# Tuning a nanobody against a mercury-binding protein

The target is a periplasmic mercury ion-binding protein from Pseudomonadota. Every structure and outcome here is a model's prediction, with nothing measured experimentally.

Target sequence: MKNLILIMSMFISFGVTAAEKTVTLDVPGMFCPTCPITVKKSLINVDGVKDVKVSLKDKTAIVTYEDEAADVEDLTFATENSGYPSTVRK

Starting nanobody: QVQLQESGGGLVQAGGSLRLTCALSERISSLNRMGWFRQPPGKEREFVASLRVKNGITHYTDSVKGRFTISRDNAENTLYLQMNSLKTEDTAVYYCAAADSSQGPREEYYDYWGQGTQVTVSS

Structure prediction before any mutation:
Amino acid sequence: MKNLILIMSMFISFGVTAAEKTVTLDVPGMFCPTCPITVKKSLINVDGVKDVKVSLKDKTAIVTYEDEAADVEDLTFATENSGYPSTVRK
Amino acid sequence: QVQLQESGGGLVQAGGSLRLTCALSERISSLNRMGWFRQPPGKEREFVASLRVKNGITHYTDSVKGRFTISRDNAENTLYLQMNSLKTEDTAVYYCAAADSSQGPREEYYDYWGQGTQVTVSS
């Protein structure tokens, strides 16, 4: 009983290491109050994206995504397709 | 080196459906991205749809979302564009395109192009 619980705890700990990544995109074309809405929509609709935080002030989008489902090219494609070209911040 | 040939174009009534086919001379698995573009009469060629080969992620221009579907058949070495609920503004020459590297929706990112197939949507 105790050993099985410890083994399950260890497996749960290893299973929580999901392949999520966070990246910041520079989106210099966001000049309008509604621009962040369009940018956020374009990114959240990409399969594997979990969260998007857009800042009009900083002209950035911070994107959290599943690394196995998507990569940064899928994100920059999405923003450019919506009229807002972006680049990955190093 | 990669040759692309479109087929399946033609005349169709508004509200109708059409499926475009693109045959490739190389295996789809050797490419990074596949796409469809179109050139309406008197306008520049514009992005329609893309498919990322490694993960299957698709993108569409807003005017075709929910009506067009890009897909592939690796065994037949073929890319498709299923076009439903066609409108007169969908009238264009449609081009299949492919890229060795994946960057974005702009046509300069695509390395290989077909000769195009005419789609005409009548009212």

Numbering is sequential along each chain, with no antibody scheme.

The nanobody starts against an acidic helix and its neighbouring loop. In CDR2, R52 forms salt bridges with target D71, E73 and D74, K54 pairs with D71, and N55 hydrogen-bonds to D74. Nanobody R33, F47, S50, H59 and P105 surround target F77, while R106 in CDR3 pairs with target E80.

Each variant is built on, and compared with, the best design so far: the template.

## 1. N55R/I57M/D100R

Q: Is N55R/I57M/D100R predicted to bind more tightly than the template?

A: No, less tightly. N55 bonded to target D74 and I57 rested against A70 and D74, while D100 had no steady partner. The variant cannot be placed reliably, leaving the cause open.

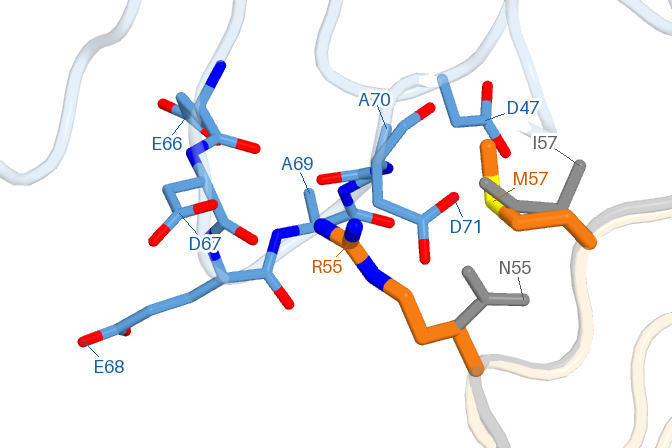
I57M and N55R overlaid on the template pose near target D47 and D67–D71, with old side chains gray, new ones orange and target residues blue. These views use one predicted model apiece and draw its polar contacts as dashes; some don't hold up in repeat predictions, and the text doesn't count them.

## 2. R52Y

Q: Is R52Y harmful or helpful in the model?

A: Harmful, apparently. No dependable pose emerges. Tyrosine, bulky and uncharged, probably fits poorly among the three target carboxylates that arginine engaged.

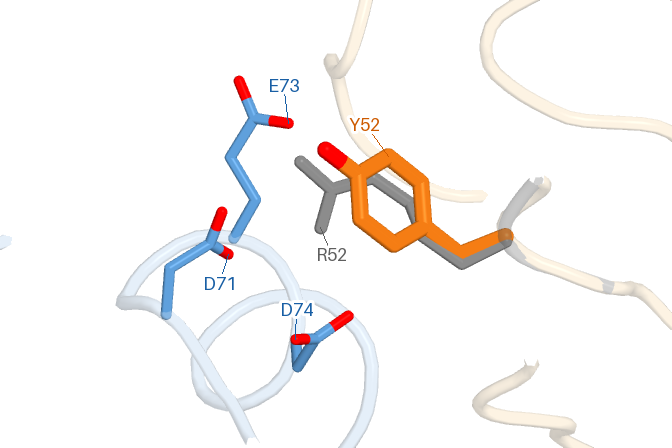
R52Y overlaid on the template pose, with target D71, E73 and D74.

## 3. R106K

Q: Predicted gain, loss or no change from R106K?

A: Loss, with an uncertain pose. Lysine keeps the charge, so the salt bridge to target E80 may depend on arginine's reach and forked hydrogen-bonding tip.

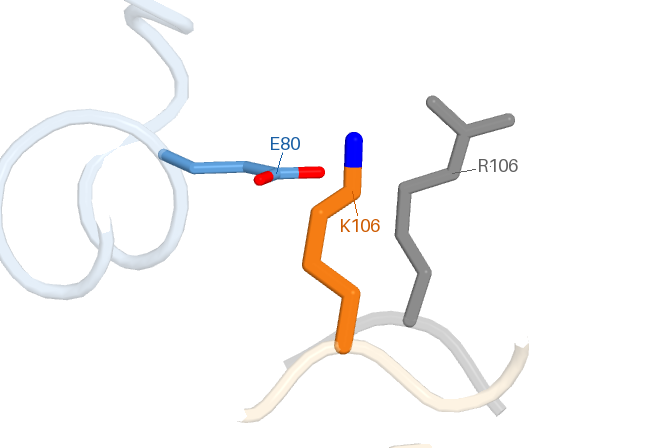
R106K overlaid on the template pose, with target E80.

## 4. S50A/N55R/I57M

Q: Is S50A/N55R/I57M expected to enhance affinity, reduce it or be neutral?

A: Reduce it. These CDR2 positions touched target F77, D74 and A70. Without a trustworthy pose, no single mutation can be blamed.

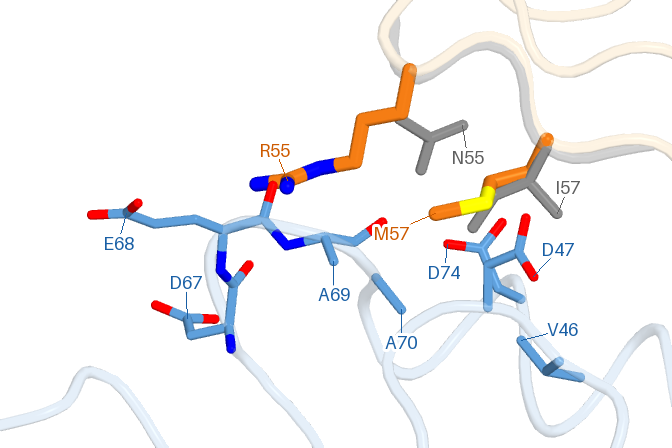
N55R and I57M overlaid on the template pose, with target V46, D47, D67–A70 and D74.

## 5. K54H

Q: Does K54H tighten modelled binding?

A: No, it loosens it, and the pose is unresolved. Shorter and mostly neutral, histidine probably cannot maintain lysine's salt bridge to target D71.

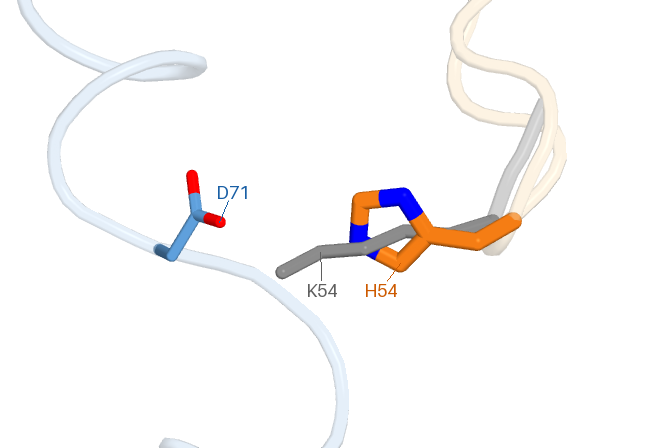
K54H overlaid on the template pose, with target D71.

## 6. N55R/Q103A

Q: Is N55R/Q103A predicted to harm or help?

A: Harm, apparently. N55 bonded to target D74, whereas Q103 in CDR3 only grazed T76 and F77. Losing that bond may matter, but the pose is too uncertain to tell.

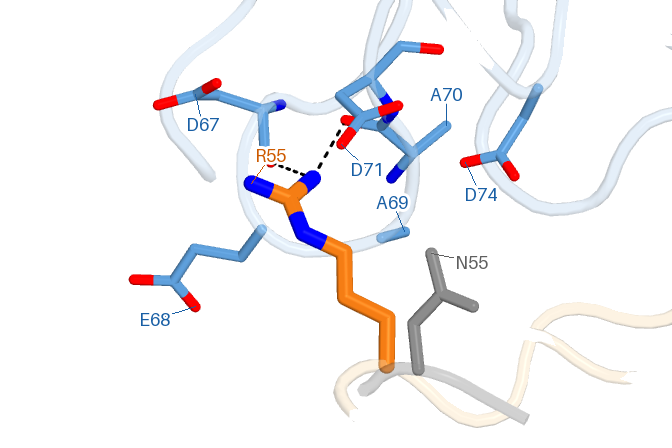
N55R with target D67–D71 and D74.

## 7. I28T

Q: Computed gain, loss or no change from I28T?

A: Gain. This CDR1 position has no lasting target contact before or after, so contacts don't explain it. I28T joins the template.

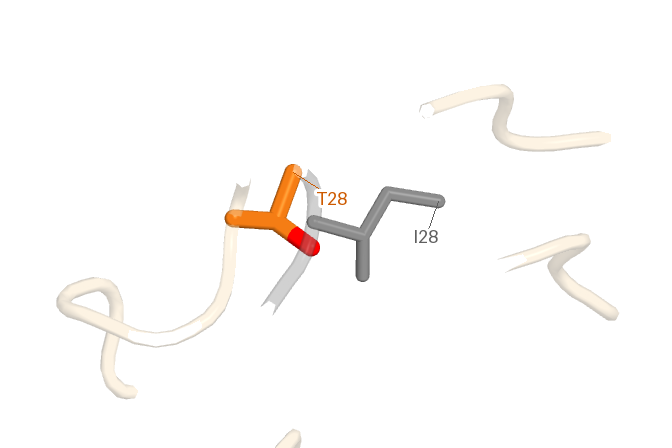
I28T, with no target residue close enough to draw.

## 8. Q103A

Q: Is Q103A enhancing, reducing or neutral for predicted affinity?

A: Enhancing. Glutamine has no steady partner in this template, and alanine just brushes target F77. Trimming a flexible polar side chain may let CDR3 settle more easily. Q103A is kept.

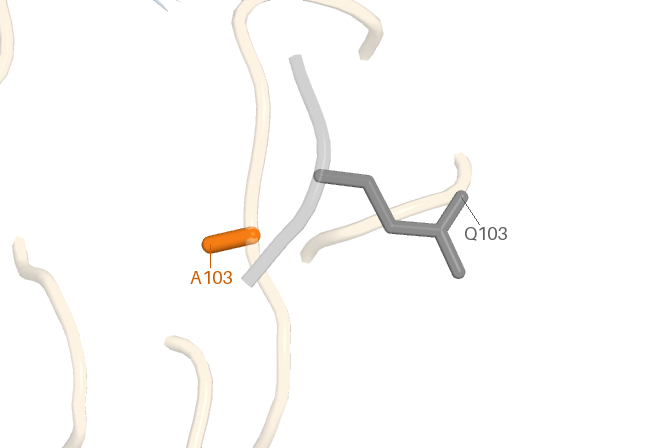
Q103A, with no target residue within drawing range.

## 9. I57M

Q: Is I57M expected to bind more tightly?

A: No, less tightly. Methionine keeps isoleucine's contacts with target V46, A70 and D74 and adds D47. However, nanobody N55 loses a hydrogen bond to target A69's backbone, which may outweigh the extra reach here.

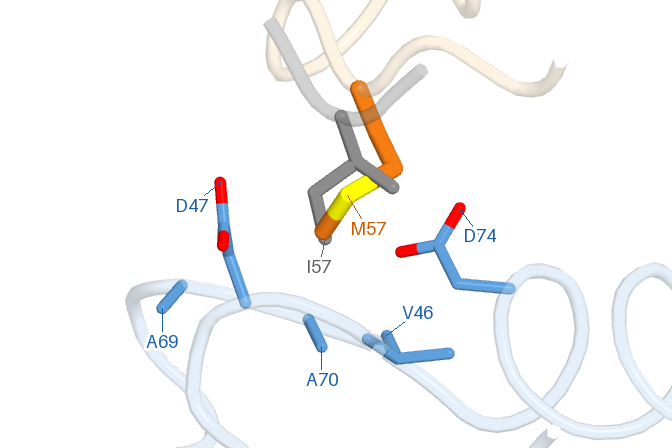
I57M with target V46, D47, A69, A70 and D74.

## 10. R33K/R52I/P105E

Q: Is R33K/R52I/P105E harmful or helpful to modelled binding?

A: Very harmful, apparently, with no reliable placement. Both arginines paired with target acids, and P105 lay against F77, E80 and N81. Isoleucine cannot hydrogen-bond to those acids and glutamate could repel E80, though neither effect is isolated.

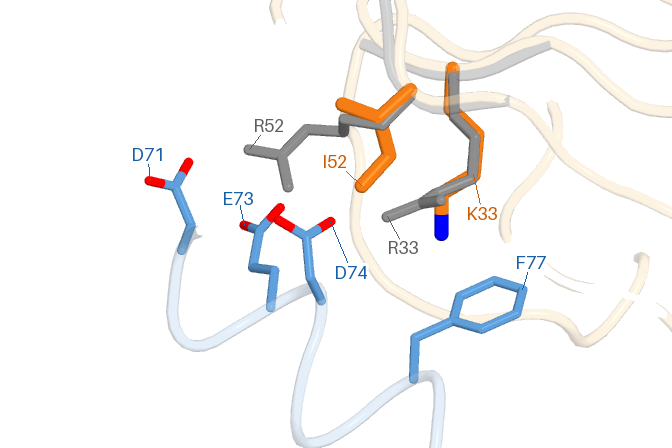
R52I and R33K overlaid on the template pose, with target D71, E73, D74 and F77.

## 11. N55R

Q: Predicted gain, loss or no change from N55R alone?

A: A large loss. Asparagine's bonds to target A69 and D74 give way to arginine's bonds to the D67 and A70 backbone and a salt bridge with D71. Nanobody H59 picks up D74, but K54 loses D71. With K54 and R52 already there, R55 may be competing for an occupied acid.

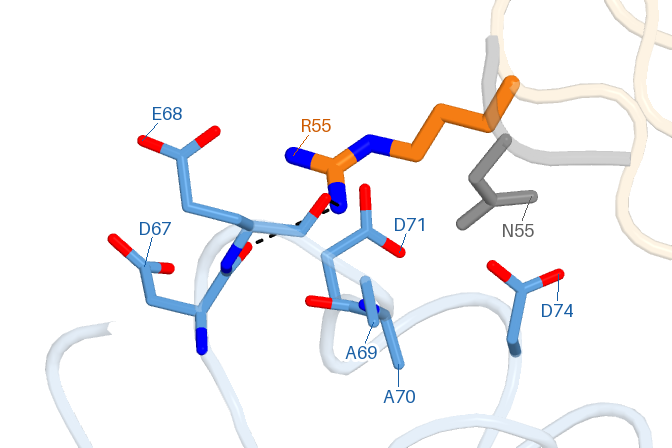
N55R beside target D67–D71 and D74.

## 12. S102Y/A103V/R106S

Q: How does S102Y/A103V/R106S classify for predicted affinity?

A: Strongly reducing, with no convincing pose. S102 and A103 only skimmed target E73 and F77. Losing R106's salt bridge to E80 is a plausible cause, though added CDR3 bulk could contribute.

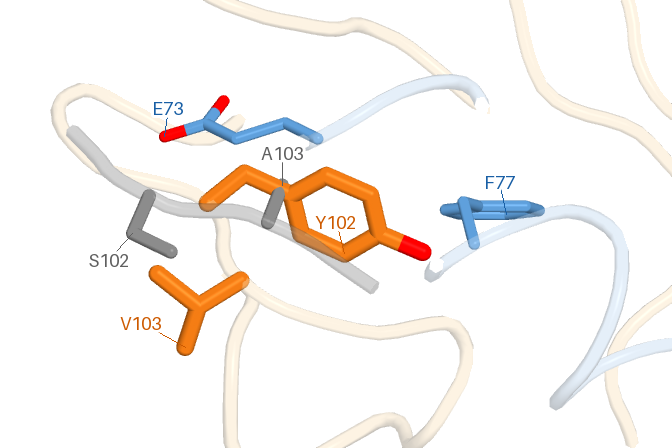
S102Y and A103V overlaid on the template pose, with target E73 and F77.

## 13. K54Y/I57M/H59W

Q: Does K54Y/I57M/H59W bind more tightly in the model?

A: No, far less tightly, and its position is unclear. Alongside the methionine swap, tyrosine removes the charge facing target D71, and tryptophan may crowd F77 and A78, where histidine sat.

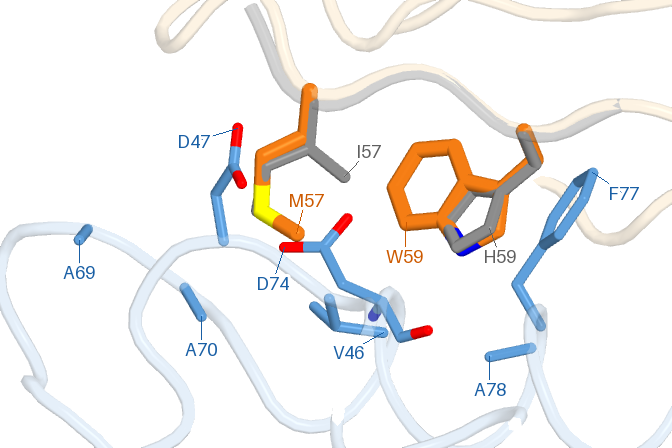
I57M and H59W overlaid on the template pose, with target V46, D47, D74, F77 and A78.

## 14. S50A/R52N/I57M

Q: Is S50A/R52N/I57M predicted to be harmful or helpful?

A: Very helpful, apparently. A50 still touches target F77, and M57 adds D47. N52 replaces three salt bridges with hydrogen bonds to target D71 and D74. Nanobody H59 trades A78 for a bond to D74, A103 meets E73, and N55 releases A69.

A compact polar residue at 52 may let its neighbours settle better, but credit belongs to the combination, especially since I57M alone fared worse. All three enter the template.

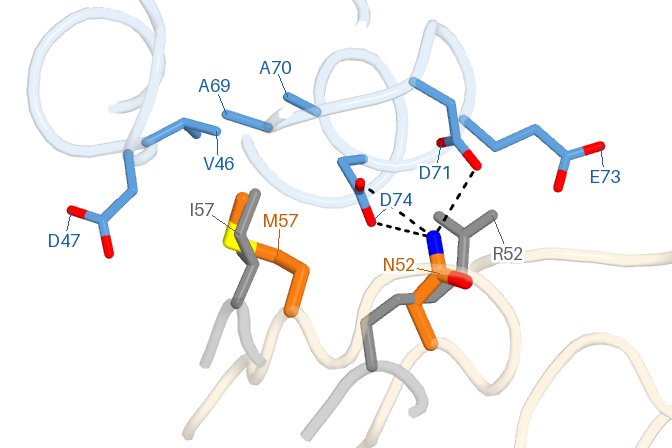
I57M and R52N with target V46, D47, A70, D71, E73 and D74.

## 15. N55R/S102G

Q: Modelled gain, loss or no change from N55R/S102G?

A: Gain. Position 55 gives up target D74, bonds to D67 through both backbone and salt bridge, and lies along E68–A70. Nanobody N52 adds contact with D74, while position 102 has no steady partner either way.

Arginine now pairs with a different acid than in variant 11, perhaps helped by the remodelled CDR2, although glycine may contribute. Both mutations are kept.

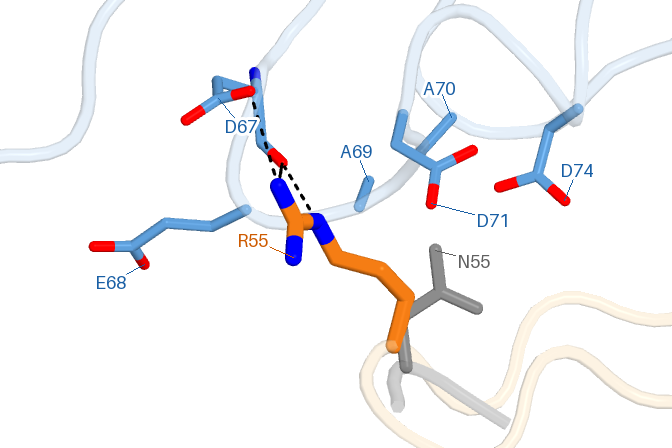
N55R alongside target D67–D71 and D74.

## 16. R55W/P105E

Q: Is R55W/P105E expected to enhance affinity, reduce it or be neutral?

A: Reduce it sharply, leaving the pose in doubt. Tryptophan cannot form the salt bridge to target D67, and glutamate replaces proline beside F77 and acidic E80. Either could be responsible.

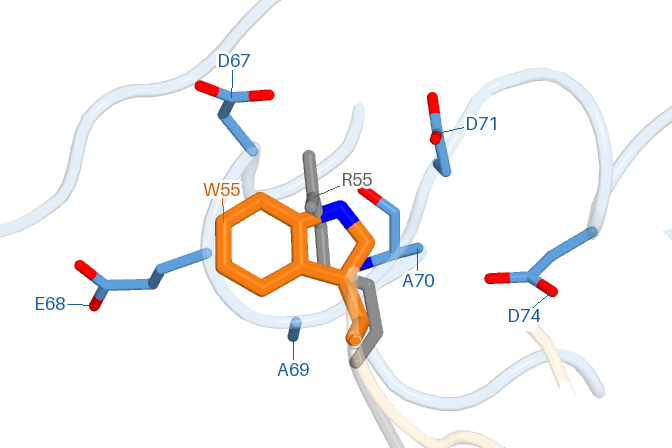
R55W with target D67–D71 and D74.

## 17. R33F/A103V

Q: Is R33F/A103V predicted to bind more tightly?

A: No, about as tightly. Position 33 swaps salt bridges with target D71 and D74 for contact with E73 and F77, and V103 adds F77 to alanine's E73 contact. Nanobody R55 shifts from E68 and A69 toward D71, while R106 touches E80 without its salt bridge. Nonpolar contact may offset the lost charge pairs. The template stays.

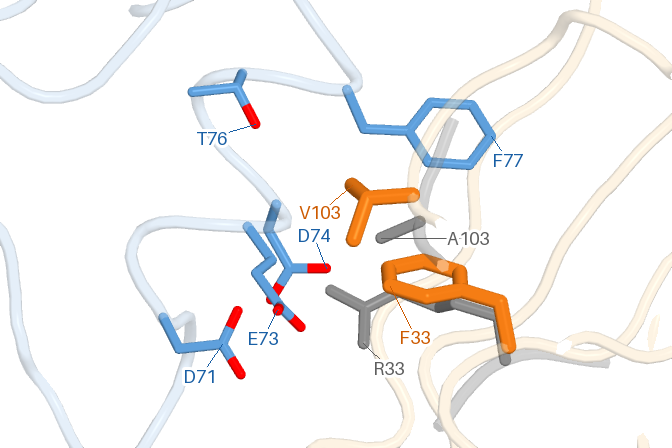
R33F and A103V with target D71, E73, D74, T76 and F77.

## 18. R55E/R106Q

Q: Does the model find R55E/R106Q harmful or helpful?

A: Very harmful, apparently, with no settled pose. The arginines paired with target D67 and E80. Reversing one charge and removing the other probably suits this acidic surface poorly.

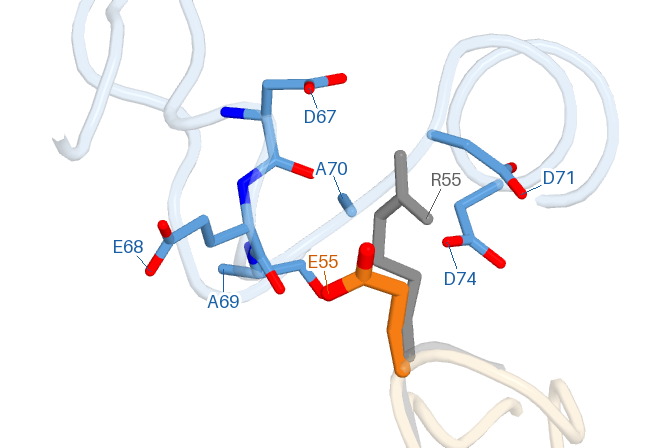
R55E overlaid on the template pose, with target D67–D71 and D74.

## 19. R33S/H59R/P105L

Q: Predicted gain, loss or no change from R33S/H59R/P105L?

A: A large loss, without a credible pose. Serine gives up the salt bridges to target D71 and D74, while both larger replacements may disturb the fit around F77. Their shares cannot be separated.

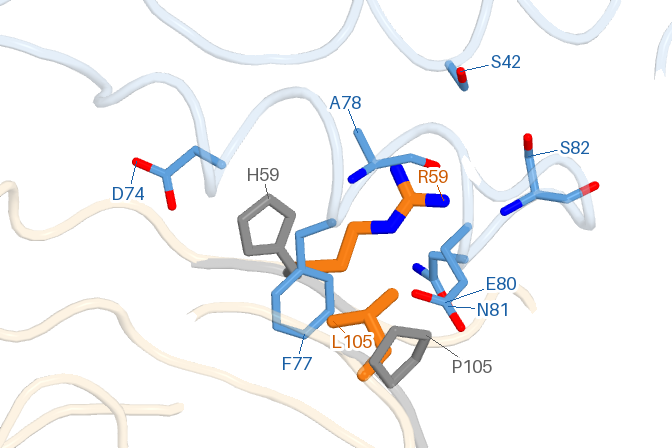
H59R and P105L overlaid on the template pose, with target D74, F77, A78, E80 and N81.

## What this target wants

The best design is variant 15, carrying I28T/S50A/R52N/N55R/I57M/S102G/Q103A. It has a confidently modelled interface and is predicted to bind far better than the start.

Final nanobody: QVQLQESGGGLVQAGGSLRLTCALSERTSSLNRMGWFRQPPGKEREFVAALNVKRGMTHYTDSVKGRFTISRDNAENTLYLQMNSLKTEDTAVYYCAAADSGAGPREEYYDYWGQGTQVTVSS

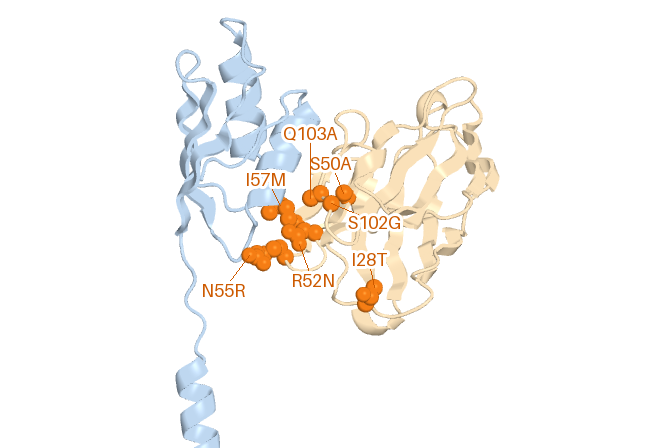
The final complex, with the target pale blue, the nanobody pale orange and changed side chains as orange spheres.

The predictions favor hydrogen-bond donors and well-placed positive charges facing the target's acids. Nanobody R33 and N52 engage D71 and D74, H59 bonds to D74, and N32 bonds to E73. R106 and Y109 hold E80. R55 reaches D67, but helps only in combination, once CDR2 is remodelled and with G102 present.

They also favor close packing around target F77, supplied by nanobody F47, A50, H59 and P105, with Y60 making a backbone hydrogen bond to target N81. M57 covers target V46, D47 and A70, again favored only in combination. Alanine suits position 103, and F33 with V103 is tolerated.

The predictions argue against tyrosine at 52, histidine at 54 and lysine at 106. On combined mutations alone, they also discourage glutamate at 55 or 105 and bulkier residues at 59. Above all, they favor judging each side chain with its neighbours, since extra positive charge does not reliably help even on this acidic surface.